The starting design is a 122-residue nanobody with no reliably predicted way of sitting on its target, the bacterial large ribosomal subunit protein uL5.

Target sequence: MSRLKDKYLNEMVPKMQEEFGIKNVLAAPKLSKVVINVGIGDAKDNSAVIEEITKNLAVLSGQKPKVAKAKKSISGFKLSKGQPVGVVVTLHGERMYNFLDKLVSVVLPKVRDFRGLSTQSFDSQGNYSVGLKEQAIFPEVSFQGPTVGGRIRGMEISLVTTAKDKEQSKRLLELLGVPFKKD

Starting binder: ELQLVESGGGLVQAGGSLTVSCAASGRTIGILMMAWSRQAPGKERELVAGISSFGRTKYADTVKGRFTISRDNAKNTLYLQMNSLKPEDTAMYYCAALGLEEDDYAEATEYWGQGTQVTVSG

Modelled complex:
Amino acid sequence: MSRLKDKYLNEMVPKMQEEFGIKNVLAAPKLSKVVINVGIGDAKDNSAVIEEITKNLAVLSGQKPKVAKAKKSISGFKLSKGQPVGVVVTLHGERMYNFLDKLVSVVLPKVRDFRGLSTQSFDSQGNYSVGLKEQAIFPEVSFQGPTVGGRIRGMEISLVTTAKDKEQSKRLLELLGVPFKKD
Amino acid sequence: ELQLVESGGGLVQAGGSLTVSCAASGRTIGILMMAWSRQAPGKERELVAGISSFGRTKYADTVKGRFTISRDNAKNTLYLQMNSLKPEDTAMYYCAALGLEEDDYAEATEYWGQGTQVTVSG
């Protein structure tokens, strides 16, 4: 059992039940999944670059990604339906908790001049996203240098929760170790 | 889900400058493909400027050298600086972003703002 999953079950659930007045333990806010996306619109016609991006994301996430495609024609970006737009991996369970633990304990502390994550990236349903500008801050890929497919590539990390609102989501993520900016 | 809200439009004299903004909430924009498009009365929507996930910019020929797209990750905001404005730049300006659908995260779709009106007189 991962460190964070154990902490969630044994420490955080009782604490959140008390803080939010939640009677049913199954109704406590929880992290549902982590979605990691690397945009590839600039490389949509280059299978070798897509393969390199896919390999790097597989290494840092511990799971094989898939290629996300345009659902319909995207006129603002001159993309046709079905064209590749990103390389995405969705993590659940132990892989999800292990990745989050690495992110908050190893990766974010390496960010230069890090002062905490913005609180403006919550949606109305309690989901949160983090943008990282480069992958080299992850230890699994730091030896490869800062470029992937000839360019510095970052990622969007979406933390999907069962929280009802921003207040519950922020508290859940704080208890999991996510470092938000002070108000 | 990603929400985009444009602001900063208005009336400006020919030769003047204006900055329009697109405030994003619900998702970080720092690594998304984003764009500004515009629609003049009676015309089709056209791409004005784009910024890639890694920060590379591109511009329509009609605005190249006059307009600058940028973003501020700390404010989660996309900008379009418009200089040397001409009456033909009069249009509704729309912010767009390319993101994964939140339901299944298997496909990408575009998100649009409501637009902000820019009117150039003179």

All structures here, and all gains, losses and ties, are computed rather than measured. Residues are numbered sequentially along each chain, without an antibody numbering scheme. Each step is compared with the parent sequence, the best design up to that point.

Is the I29->Y variant worth synthesizing if your goal is tighter binding?

Result: Likely yes, since predicted binding is far better. The binder now takes a defined pose, with Y29 in CDR1 lying against target N127, S158 and V160. The broad aromatic ring plausibly anchors the loop on this mostly strand surface, though there are no reliable isoleucine contacts for comparison. This variant becomes the parent sequence.

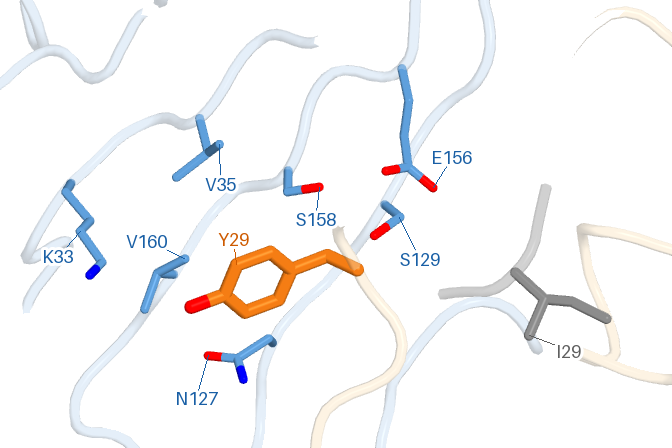
I29->Y near target N127, S158 and V160, with the old binder laid onto the new pose, the old side chain gray, the new one orange and target residues blue. Each close-up shows one of several predicted models, with close polar atoms joined by dashes; the text follows the consensus of the predictions, so the two can differ.

What does L32->P + R56->I + D104->N do to affinity for the target?

Result: It lowers predicted affinity sharply. In the parent sequence, L32 in CDR1 rests on target V85, R56 in CDR2 forms a salt bridge with target D42, and D104 in CDR3 makes a backbone hydrogen bond to target K66. The variant cannot be placed reliably and is dropped. Proline restricts the backbone and isoleucine cannot form the salt bridge, but this step does not separate the causes.

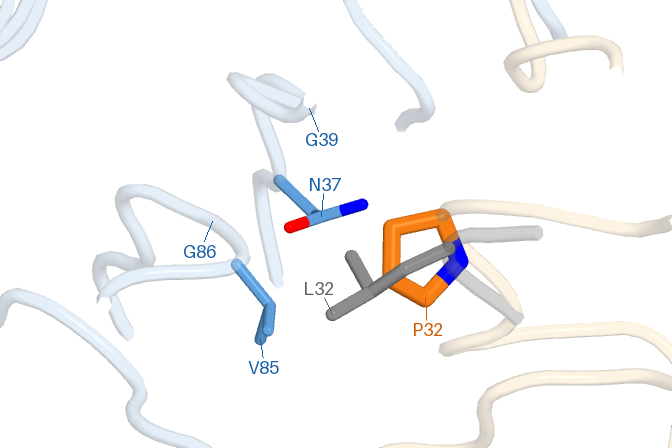
L32->P beside target N37, G39 and V85.

Hypothetically, would the nanobody fare worse or better against the target with R27->Y + S53->T + E110->D?

Result: Neither, by prediction. Binder position 27 only grazes the target with either side chain. T53 turns a faint contact with target G39 into a hydrogen bond to its backbone. D110 keeps glutamate's contact with target I74, reaches target F77 and adds a salt bridge to target K72. These added contacts bring no net benefit, so the parent sequence stays.

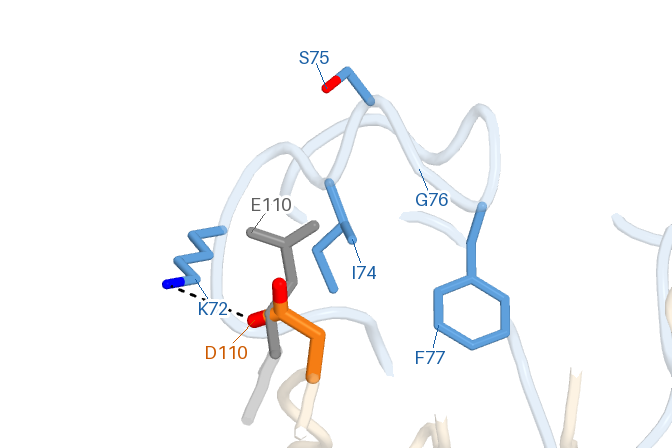
E110->D beside target K72, I74 and F77.

Does the Y105->L + E107->Q + T109->D variant bind more tightly than the parent sequence?

Result: Yes, it is predicted to bind more tightly. In CDR3, L105 keeps tyrosine's contact with target V35 but gives up target V88 and a hydrogen bond to target K33. Q107 lies against target K71, as glutamate does. T109 only brushes target I74, whereas D109 forms a salt bridge with target K72. An acid suits this lysine-rich loop, although no single change can take the credit. All three are carried forward.

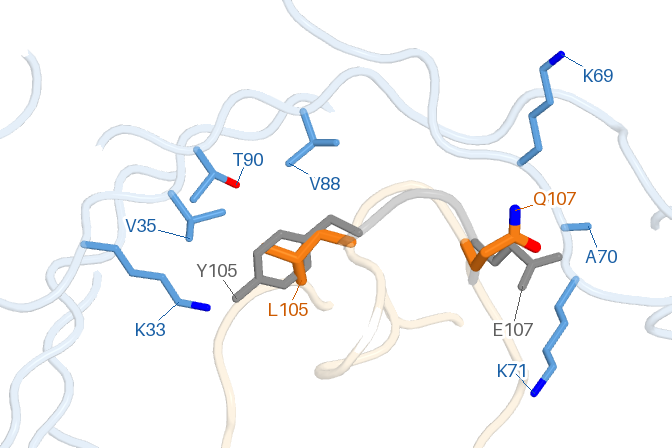
Y105->L + E107->Q near target K33, V35, K71 and V88.

For tighter binding, would G30->Y be worth making?

Result: No, it is expected to bind worse. The backbone of binder G30 hydrogen-bonds to target E156, whereas tyrosine leans on target V35 and S158. Nearby, binder G26 and T28 lose their backbone bonds to target S124 and D123. Glycine probably lets CDR1 lie close enough to make these bonds, and it stays.

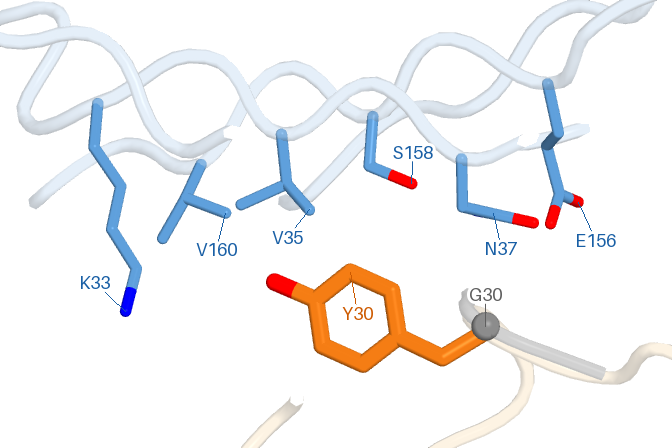
G30->Y near target V35, E156 and S158.

How does T28->S affect affinity?

Result: It lowers the computed affinity. Both residues touch target D123 and bond to it through the binder backbone, so the contacts do not explain the loss. Threonine's branched side chain may help hold the shape of CDR1. T28 is kept.

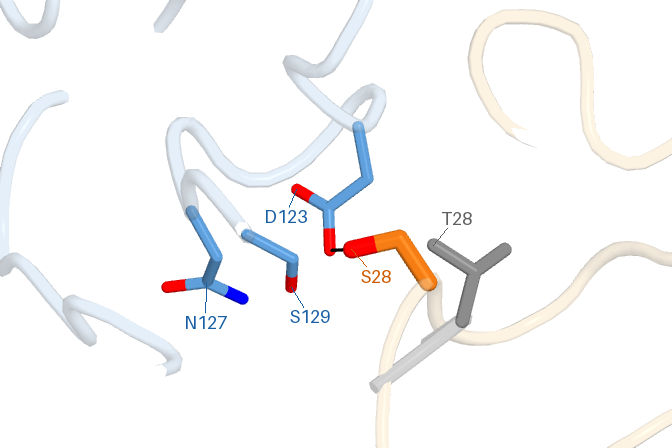
T28->S beside target D123 and N127.

Would E101->D make this a better or a worse binder?

Result: Neither, as modelled binding is about the same. The shorter acid in CDR3 loses glutamate's packing against target K71 but preserves the salt bridge to it. Side-chain length seems to matter little between these two acids, and the parent sequence keeps E101.

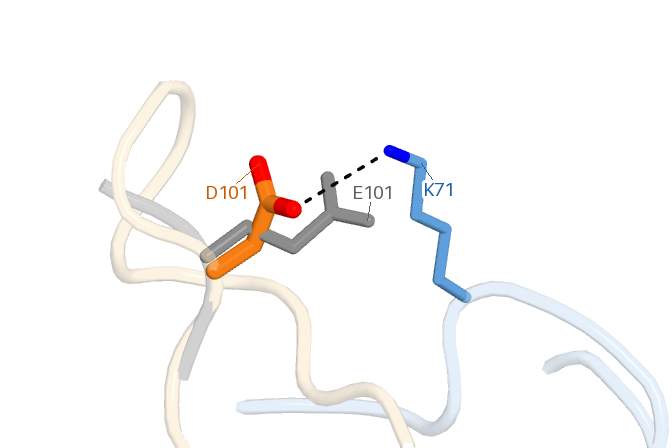
E101->D beside target K71.

Does the T28->N variant hold the target more tightly than the parent sequence does?

Result: No, the prediction is weaker binding. Asparagine retains the contacts with target D123 and even adds a hydrogen bond to the backbone of target S121, so the contacts again offer no explanation. Serine and asparagine both lack threonine's branch at the beta carbon, which fits the idea that its shape matters. T28 stays.

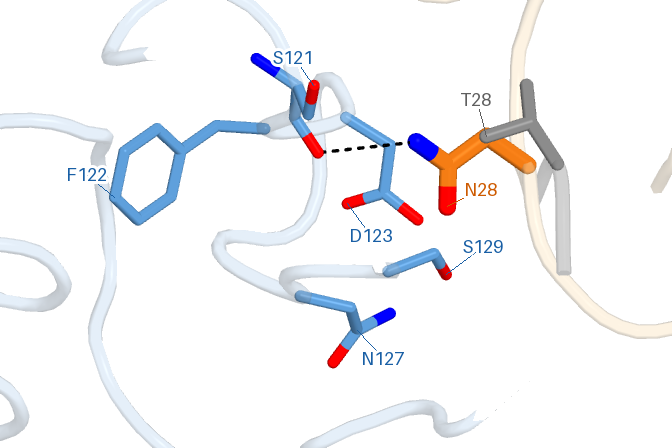
T28->N near target S121 and D123.

Is L32->N worth synthesizing to strengthen binding?

Result: Probably not, because predicted binding looks unchanged. Asparagine replaces leucine's packing on target V85 with hydrogen bonds to that residue's backbone and to target N37. Meanwhile, binder L100 loses contact with target N37. The site appears to accept either polar or nonpolar chemistry at this size, and L32 is retained.

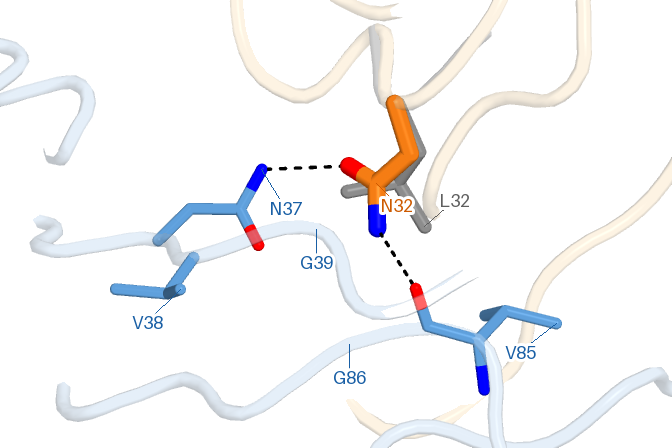
L32->N beside target N37 and V85.

What happens to affinity with L32->W + A97->L + D109->Q?

Result: Predicted affinity falls steeply. W32 spreads beyond target V85 to target N37, G39, A68 and G86. Binder position 97 hardly reaches target F77 in either form, and Q109 forfeits the salt bridge to target K72. Crowding by the larger side chains or loss of the charge pair could be responsible. None of the changes is kept.

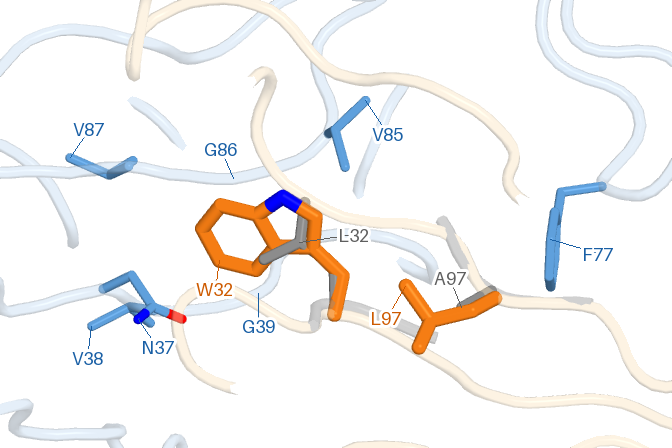
L32->W + A97->L near target N37, G39, F77 and V85.

With L32->P as its only change, would the nanobody be worse at holding the target, or better?

Result: Far worse, by prediction. Where leucine sits against target V85, proline only skims it and target N37. Binder G26 and T28 also lose their backbone bonds to target S124 and D123. Since asparagine is tolerated here, the likelier problem is that proline's constrained backbone distorts CDR1. This change alone could account for the earlier loss with L32->P + R56->I + D104->N, and it is discarded.

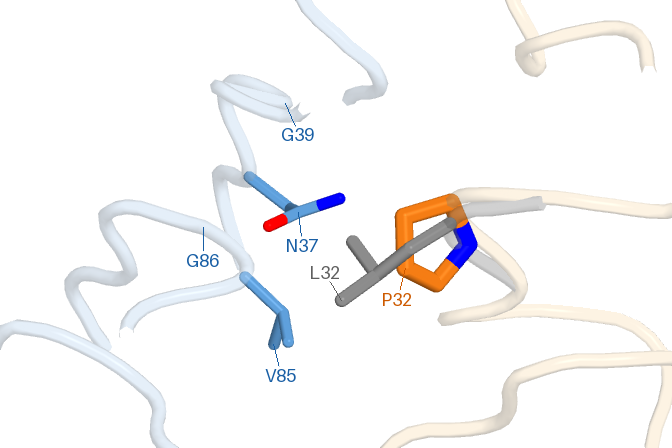
L32->P beside target N37 and V85.

Does G26->L + R27->N + Y29->T give tighter binding than the parent sequence?

Result: No, computed binding is much weaker. Y29 covers target V35, N127, S158 and V160, while T29 makes no lasting contact. L26 touches target D123 and N127 but lacks glycine's backbone bond to target S124, and binder position 27 stays marginal. The backbone bonds from binder T28 and G30 vanish too. Losing the tyrosine is a likely cause, given the first step, though it is not isolated here. The parent sequence stands.

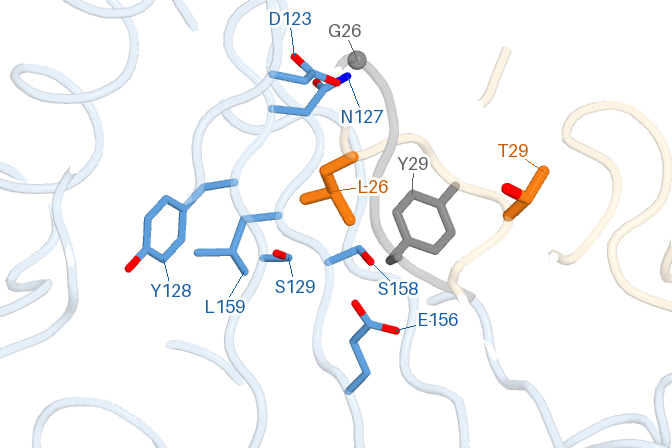
G26->L + Y29->T near target D123, N127 and S158, with the old binder laid onto the new pose.

If you want tighter binding, is R27->Y + R56->Y + Q107->Y worth making?

Result: No, it is predicted to bind worse. Y27 remains at the fringe near target D123, and Y107 meets target K71 as glutamine does. Y56 rests on target R151, removing a close pairing of positive charges but also the salt bridge to target D42. In CDR1, the backbone bonds to target S124 and D123 are lost. The blame cannot be assigned to one change, and all three are set aside.

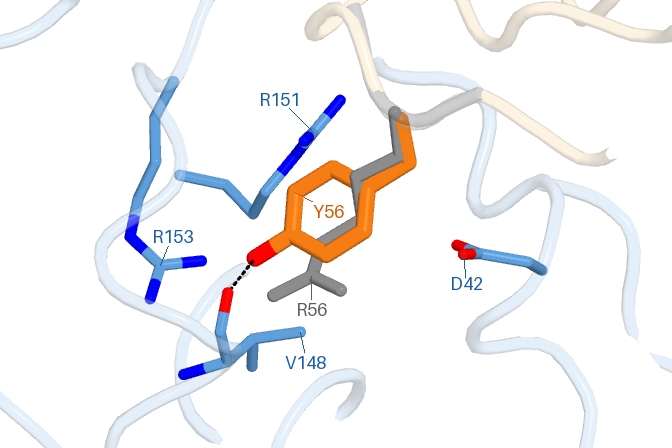
R56->Y near target D42 and R151, with the old binder laid onto the new pose.

What does S53->Q do to affinity?

Result: It raises predicted affinity. Serine in CDR2 scarcely reaches target G39, whereas glutamine hydrogen-bonds to both the backbone of G39 and target N37. Its longer side chain probably spans the gap, and its amide can both donate and accept hydrogen bonds. Q53 joins the parent sequence.

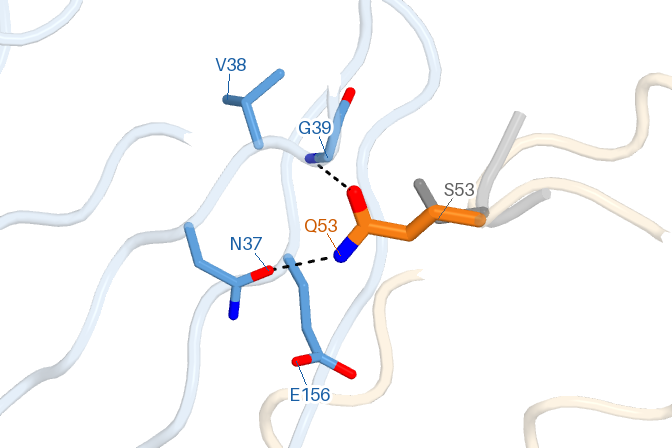
S53->Q beside target N37 and G39.

Would R56->Y alone leave the binder worse or better at binding?

Result: Neither, according to the prediction. In this parent sequence, R56 lies against the like-charged target R151 and shows no salt bridge to target D42. Tyrosine makes no consistent target contact, so lost packing may be offset by relief from repulsion. R56 stays.

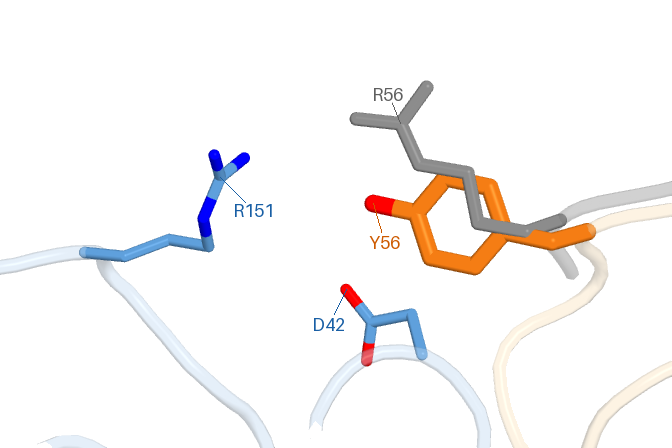
R56->Y near target D42 and R151.

The best design overall carries I29->Y + S53->Q + Y105->L + E107->Q + T109->D. It has a confidently modelled interface and is predicted to bind far better than the start.

Its sequence: ELQLVESGGGLVQAGGSLTVSCAASGRTYGILMMAWSRQAPGKERELVAGISQFGRTKYADTVKGRFTISRDNAKNTLYLQMNSLKPEDTAMYYCAALGLEEDDLAQADEYWGQGTQVTVSG

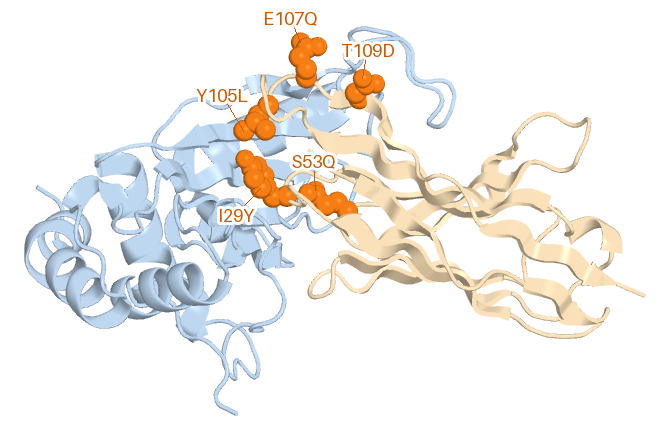
The whole final complex, with the target pale blue, the binder pale orange and side chains that differ from the start as orange spheres.

Against this target, the predictions favor a tyrosine at binder position 29, lying across target V35, N127, S158 and V160. Around it, they favor a CDR1 that keeps its backbone bonds to target S124, D123 and E156, with glycine at 26 and 30 and threonine at 28. Binder position 32 accepts a medium-sized leucine or asparagine, and position 53 benefits from a glutamine that reaches target N37 and G39.

In CDR3, the favored design places acids at 101 and 109 opposite target K71 and K72, and a leucine at 105 on target V35. Binder A106 and A108 pair backbone to backbone with the target's K69 to K71 segment. Binder M33, A35, A96 and L98 give target F77 a nonpolar seat, although no step tests these positions.

The predictions argue against proline at binder position 32, a bulky ring at 30, and serine or asparagine at 28. Extra contacts alone are a poor guide, especially when they come at the cost of CDR1's backbone hydrogen bonds.